# Fitting a nanobody to ribosome modulation factor

How can a binder cover greasy side chains when charged ones lie right beside them? This site on Pseudomonas ribosome modulation factor mixes both across its helices and loops. Burying nonpolar surface is generally favorable, but stripping water from a charge is costly unless a suitable partner replaces it.

Target sequence: MREEKKPKGLAERQREFRERQREAGFVQRTLWIHKEAEEQGRMAALDGQPCEPMNTRHPLSWAMGWIDEKNRQEPG

Starting nanobody: QLQLVESGGGLVQAGGSLRLSCTASGSNYDMGWFRQGPGKEREFVAVIRWKGGSTYYVDSVKGRFTISRDNAKNTLYLQMNSLKSEDTAVYYCAALIFGDRYEIYWGKGTRVTVSS

Backbone model:
Amino acid sequence: MREEKKPKGLAERQREFRERQREAGFVQRTLWIHKEAEEQGRMAALDGQPCEPMNTRHPLSWAMGWIDEKNRQEPG
Amino acid sequence: QLQLVESGGGLVQAGGSLRLSCTASGSNYDMGWFRQGPGKEREFVAVIRWKGGSTYYVDSVKGRFTISRDNAKNTLYLQMNSLKSEDTAVYYCAALIFGDRYEIYWGKGTRVTVSS
């Protein structure tokens, strides 16, 4: 019986993206995330609140959490 | 060689409009715009989903800015209308990965200055 090829998982797709970017000359810039700010942004999106990160101490972390929750609510 | 390259920045009067472009070939990832104003942290502006093309904006630019992409030209756009002095910043094109951890790949940026 032939082994059937499975669709790539999220981790594999992310690894391949990183490899392609390095080969193209990019450097990866991993974001340092403030965990409480990320969670506050996620909860705001869960509660239907608008994206207003500039009133927070860590706006980028807040925004990333907000966007991530919106992505989960609308997966595609 | 693939790169994220922004263009379209410049000096514009308050109330005016400006269109930013970002070229990146073969992008199958969420793409976005971020900006960094003087003395501020880099902040999220807008994102367009790879799947389905949904868009999200920071509230301060909703109704004024429109993100779009032209997949045939591998180009991401940000149409900025009704510009305010608060919009003055270096604008960065970005490729976004969501998952176990967040990753962002940045372009070099293009400067936008909004004068009163």
């Amino acid at each position: 019986m032939r082994e059937e090829k499975k669709p790539k998982g999220l981790a594999e797709r992310q690894r391949e993206f990183r490899e392609r970017q390095r080969e193209a000359g990019f450097v990866q810039r991993t974001l340092w995330i403030h965990k409480e700010a990320e969670e506050q942004g996620r909860m705001a999106a869960l509660d239907g609140q608008p994206c207003e990160p500039m009133n927070t101490r860590h706006p980028l972390s807040w925004a990333m959490g907000w966007i991530d929750e919106k992505n989960r609510q609308e997966p595609g | 060689q693939l790169q994220l390259v922004e263009s379209g920045g410049g000096l514009v009067q308050a109330g005016g409009s400006l269109r930013l472009s970002c070229t990146a070939s073969g992008s199958n990832y969420d793409m976005g715009w971020f900006r960094q104003g003087p003395g501020k942290e880099r902040e999220f502006v807008a994102v367009i989903r790879w799947k389905g093309g949904s868009t999200y904006y920071v509230d301060s630019v909703k109704g004024r800015f429109t993100i779009s992409r032209d997949n045939a030209k591998n180009t991401l756009y940000l149409q900025m209308n009704s510009l305010k002095s608060e919009d003055t910043a270096v604008y960065y094109c970005a490729a976004l990965i969501f998952g176990d951890r967040y990753e962002i790949y940045w372009g070099k940026g293009t400067r936008v200055t909004v004068s009163s």

Every structure and binding effect here is computed rather than measured. Residues are numbered sequentially along each chain, not by an antibody scheme. Each step mutates the nanobody and is judged against the baseline, the best design so far.

## Step 1

What does R49T+I104V do to the starting nanobody?

It is predicted to be neutral. The pair removes a positive charge and trims a nonpolar side chain, but neither design can be placed reliably on the target, so there are no contacts to compare. The start remains the baseline.

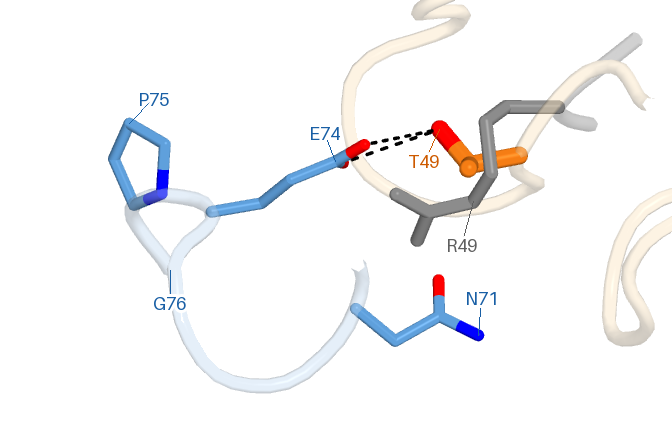
R49T with target N71, E74, P75 and G76, showing the old side chain in gray, the new in orange and target residues in blue. Only one of the repeated predictions is pictured each time, with dashes for its possible hydrogen bonds; some don't hold up in repeat predictions, and the text doesn't count them.

## Step 2

How does S54R+Y102H+Y105F fare?

The combination is predicted to be tolerated, with no gain. Adding an arginine and exchanging two tyrosines for other rings leaves the binding mode unresolved, and the mutations are dropped.

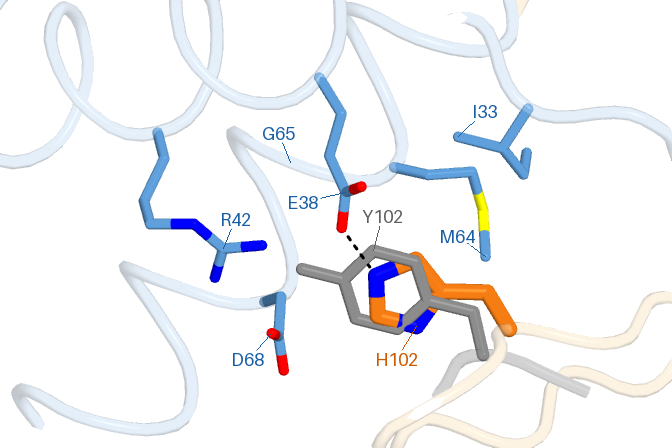
Y102H with target I33, E38, R42, M64 and D68.

## Step 3

What follows from Y29D+G52L+Y102R?

A predicted loss. Two aromatic residues become charged and a flexible glycine gains bulk, but without a dependable complex, no contact explains the result. The baseline stays.

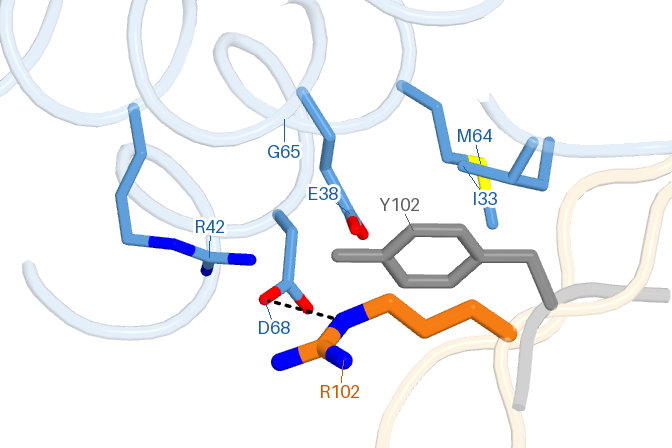
Y102R with target I33, E38, R42, M64 and D68.

## Step 4

How does Y29F+F98T+G99N compare?

It is a poorer predicted binder and is set aside. The nanobody's third binding loop gives up a ring and a glycine for polar residues, which might alter its shape, though its position on the target is uncertain.

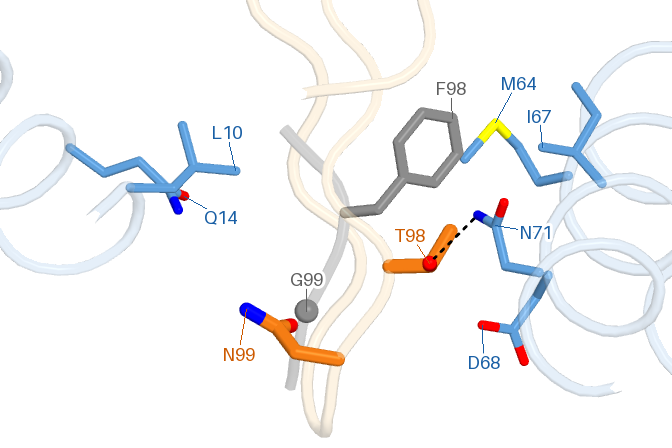
F98T+G99N with target L10, Q14, M64, I67, D68 and N71.

## Step 5

What is the effect of G99H+E103D?

The pair is predicted to be deleterious and is not kept. The same loop gains a ring and has an acid shortened, again with no trustworthy contacts to interpret.

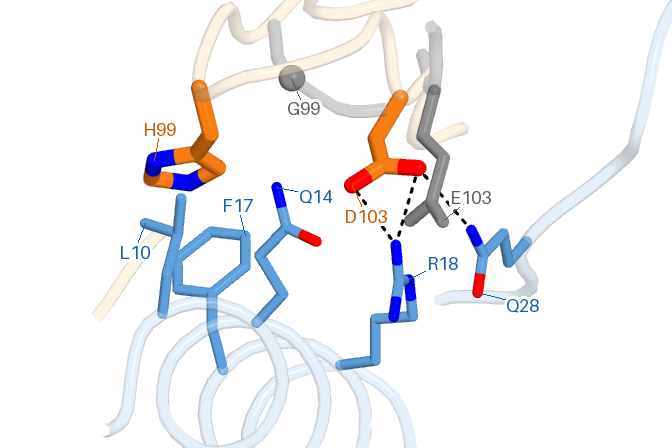
G99H+E103D with target L10, Q14, F17, R18 and Q28.

## Step 6

Where does D30N+F98L+R101D lead?

To a predicted loss, so the baseline holds. One acid is neutralized, a ring becomes aliphatic and a positive charge is reversed. Their separate effects cannot be told apart.

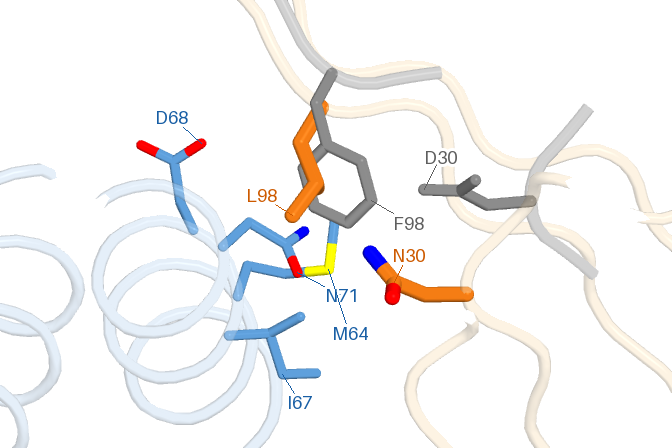
D30N+F98L with target M64, I67, D68 and N71.

## Step 7

What happens when Y29N+Y56R+Y105R replaces three tyrosines?

The change is predicted to be damaging and is discarded. Asparagine and arginine are generally harder to bury than tyrosine, but no reliable structure confirms that as the cause.

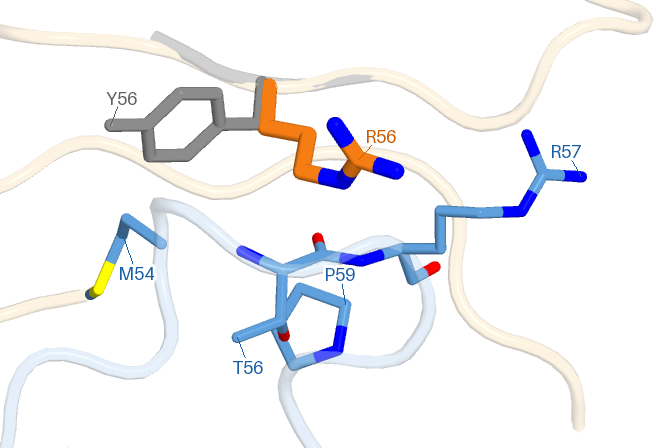
Y56R with target M54, T56, R57 and P59, the two designs superimposed.

## Step 8

What comes of D30E+K51N+G52K?

A poorer predicted binder, which leaves the baseline in place. An acid lengthens and a lysine effectively moves one position along the second binding loop, while the interface stays undefined.

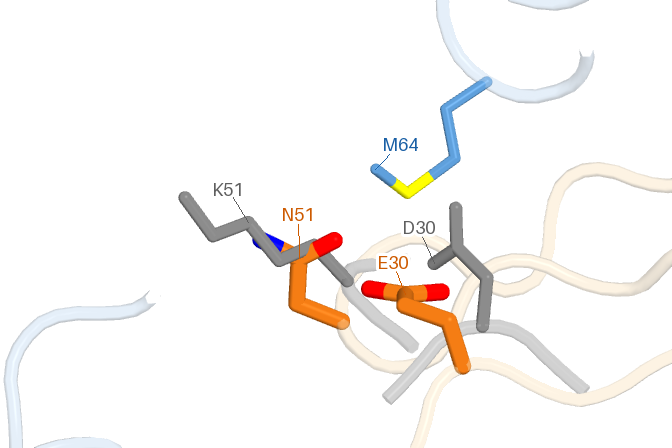
D30E+K51N with target M64, the two designs superimposed.

## Step 9

Does I97F+E103M+Y105I change the picture?

It is predicted to be neutral and is not carried forward. This more hydrophobic version of the third loop still finds no convincing position on the target.

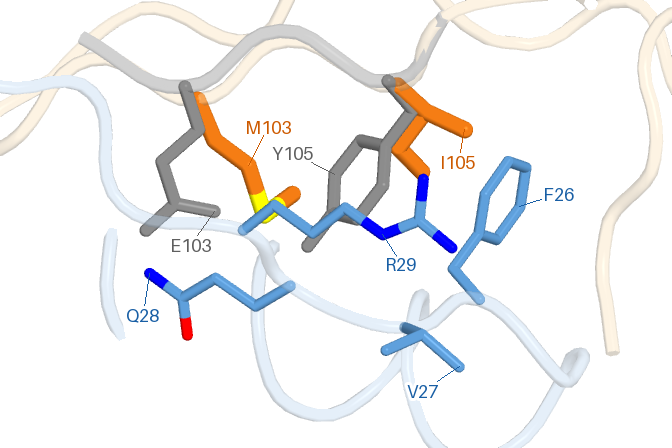
E103M+Y105I with target F26, V27, Q28 and R29, the two designs superimposed.

## Step 10

How does the nanobody respond to D30E+F98Y?

With a predicted loss, so the pair is dropped. Only a methylene and a hydroxyl are added, and the models are too uncertain to show which matters.

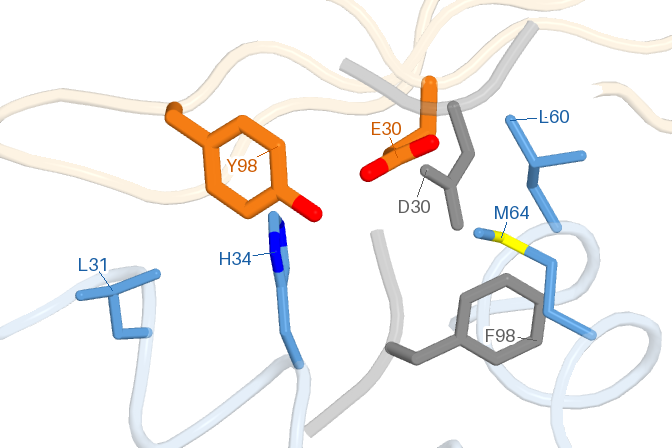
D30E+F98Y with target L31, H34, L60 and M64, the two designs superimposed.

## Step 11

What about R49K+Y102F?

It is predicted to be deleterious. Charge and aromatic character survive while some hydrogen-bonding capacity goes, although no particular lost bond can be identified. The start is still the baseline.

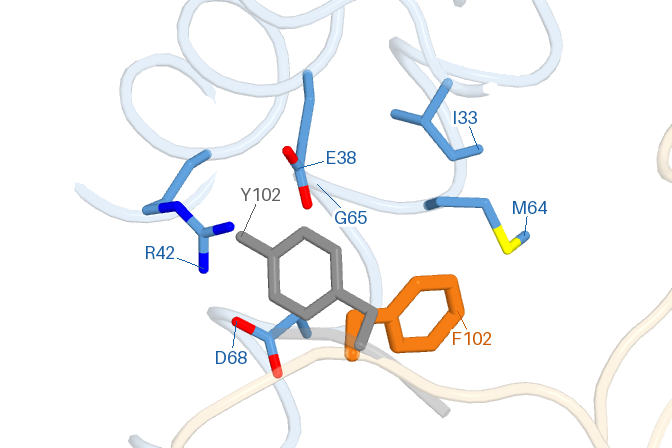
Y102F with target I33, E38, R42, M64 and D68.

## Step 12

What does Y56K+R101P do?

The pair is predicted to be advantageous and becomes the baseline. Unlike the start, this design settles into a well-defined complex. Binder K56 lies against target W66, K70 and N71, hydrogen-bonds to that asparagine and forms a salt bridge with target E74.

Binder P101 makes no lasting contact. Proline restricts the backbone, however, so it may help by shaping the third loop. Because the mutations arrive together, neither can take the credit alone.

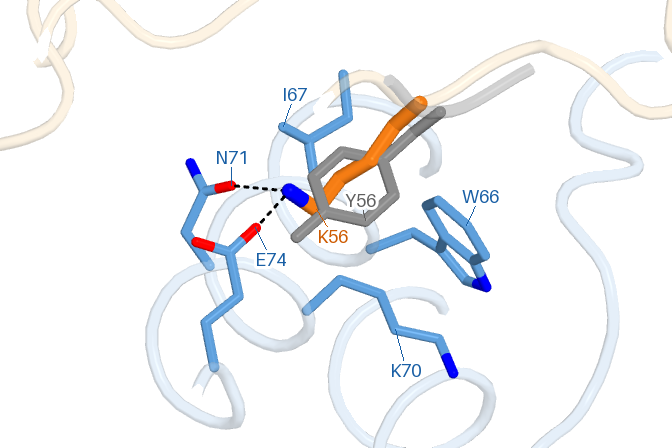
Y56K with target W66, I67, K70, N71 and E74.

## Step 13

How does R49A+K56N+E103T compare with this baseline?

It is a poorer predicted binder and is not kept. In the baseline, binder R49 rests against target N71 and hydrogen-bonds to its backbone, and both R49 and K56 of the binder form salt bridges with target E74. Binder E103 only grazes target R18 and Q28.

The variant has no reliable placement. Removing both long side chains from one patch plausibly costs packing as well as charge pairing.

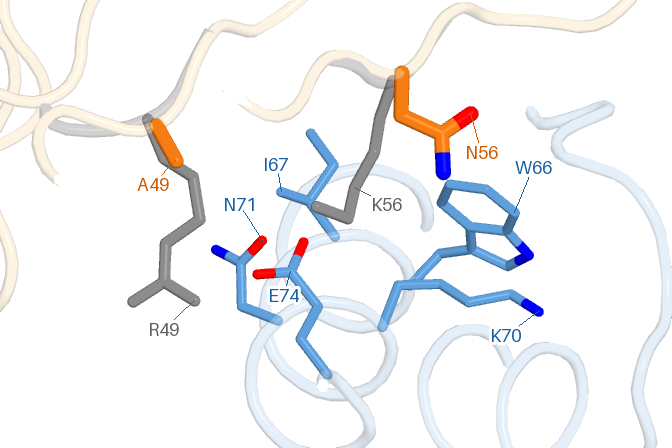
R49A+K56N with target W66, I67, K70, N71 and E74, the two designs superimposed.

## Step 14

What results from R49G+F98Y+Y102F?

A large predicted loss, and the complex is no longer well defined. Glycine removes the side chain that reaches target N71 and E74. Binder F98, which sits against target M64, I67 and D68, gains a hydroxyl that may be awkward to bury.

Meanwhile binder Y102, which nestles among target I33, E38, M64 and D68, loses the hydroxyl that presumably makes its hydrogen bonds to target E38 and R42. Any of the three could contribute, and the baseline stands.

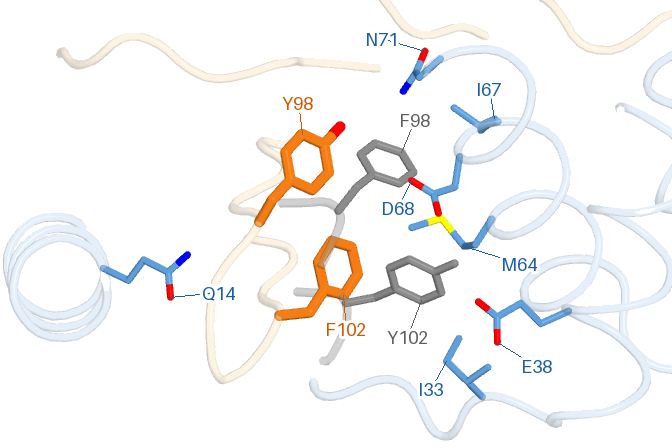
F98Y+Y102F with target I33, E38, M64, I67, D68 and N71, the two designs superimposed.

## Step 15

How does R49F+F98L+I104V fare?

It is predicted to be beneficial, and all three mutations enter the baseline. Binder F49 gives up arginine's hydrogen bond and salt bridge but spreads across target I67, K70, N71 and E74, suggesting that a ring suits the carbon-rich parts of these side chains. Binder L98 keeps target I67 and D68 and trades M64 for N71. Binder V104 also leaves target M64, stays against L31 and gains a backbone-to-backbone hydrogen bond with target R29.

The nanobody shifts as well. Its K56 loses hold of target N71 and E74, while the backbone of binder G52, G53 and S54 now hydrogen-bonds to that glutamate, perhaps compensating for the lost salt bridges. I104V and F98L appear without a gain in steps 1 and 6, so their value may depend on the surrounding sequence.

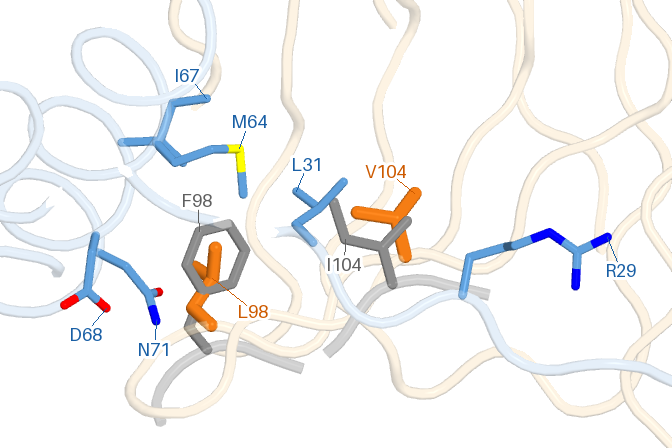
F98L+I104V with target R29, L31, M64, I67, D68 and N71.

## Step 16

What is the effect of N28G+K56Y+E103R?

A predicted gain, making this the new baseline. Restoring binder Y56 preserves contact with target W66 and K70 while removing a positive charge close to that lysine. With its salt bridge already gone, binder K56 may have become a liability.

Binder R103 settles against target Q28, whereas glutamate only brushes target Q28, R29 and T30. Binder position 28 has no persistent contact in either form, and elsewhere binder D30 gains a hydrogen bond to target N71. The individual contributions remain unseparated.

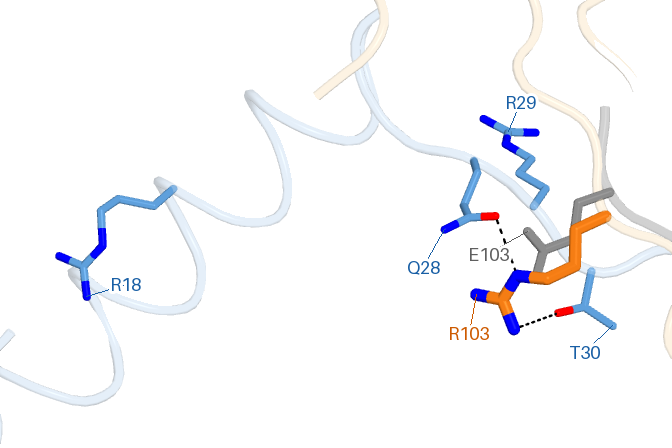
E103R with target R18, Q28, R29 and T30.

## Step 17

Where does F49H+D100E+V104K lead?

The set is predicted to be severely damaging and is rejected. No dependable complex remains, so any explanation rests on the baseline's contacts. Histidine offers a smaller, more polar ring to the patch around target I67 and K70, and lysine puts a charge where valine meets the nonpolar target L31. Glutamate keeps the charge of binder D100 but might alter the geometry of its salt bridge with target K35.

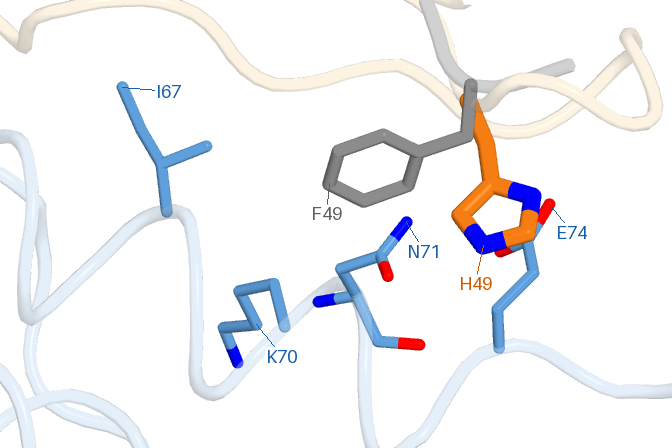
F49H with target I67, K70, N71 and E74, the two designs superimposed.

## Step 18

What does G99N+V104T do?

It gives a far poorer predicted binder with no clear binding mode, and the baseline is retained. Threonine resembles valine in shape and could in principle keep the backbone bond to target R29, but it brings a hydroxyl to the contact with target L31. Binder G99 hardly reaches target D68, so any cost there may come from loop geometry. Either mutation could be responsible.

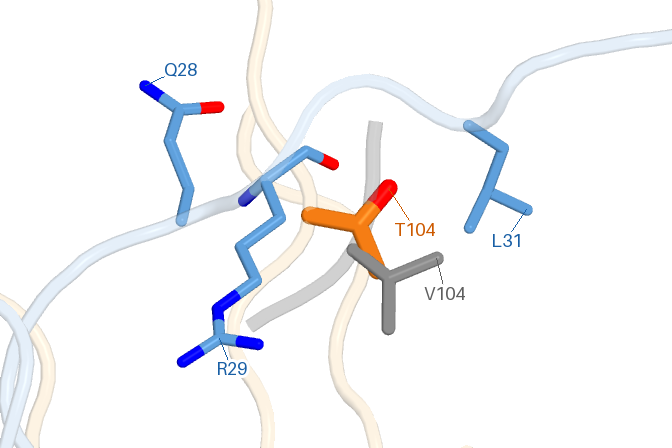
V104T with target Q28, R29 and L31, the two designs superimposed.

## Which design comes out ahead?

The design from step 16 is the best overall, a far better predicted binder than the start, with a confidently modelled interface. It carries N28G+R49F+F98L+R101P+E103R+I104V, position 56 having returned to tyrosine.

Final sequence: QLQLVESGGGLVQAGGSLRLSCTASGSGYDMGWFRQGPGKEREFVAVIFWKGGSTYYVDSVKGRFTISRDNAKNTLYLQMNSLKSEDTAVYYCAALILGDPYRVYWGKGTRVTVSS

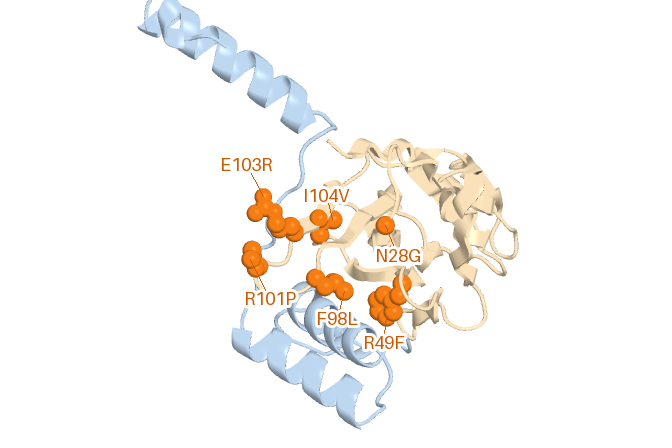
The whole final complex, with the target pale blue, the binder pale orange and side chains that differ from the start as orange spheres.

## What does this target want from a binder?

The predictions favor aromatic and aliphatic cover for the target helix running through M64, W66, I67, K70 and N71. Binder F49, Y56 and L98 supply it, supported by framework residues F34, F44 and V47. They also favor a nonpolar residue such as valine at binder position 104, against target L31, and tyrosine at 102, which combines packing with hydrogen bonds to target E38 and R42.

Around this core, the favored design gives polar groups partners. Binder Y102 and V104 pair backbone to backbone with target L31 and R29, and the backbone of binder residues 52 to 54 holds target E74. Binder D100 meets target K35, and binder D30 bonds to target N71. Glycine at binder position 99 and proline at 101 may support the loop's shape.

Since mutations always come in groups, the cautions are inferences. In this binding mode, the predictions disfavor very small residues or histidine at binder position 49, polar or charged ones at 104, replacing G99, adding a hydroxyl at 98 and removing the one at 102. Lysine at binder position 56 appears useful only while it can reach a partner such as target E74.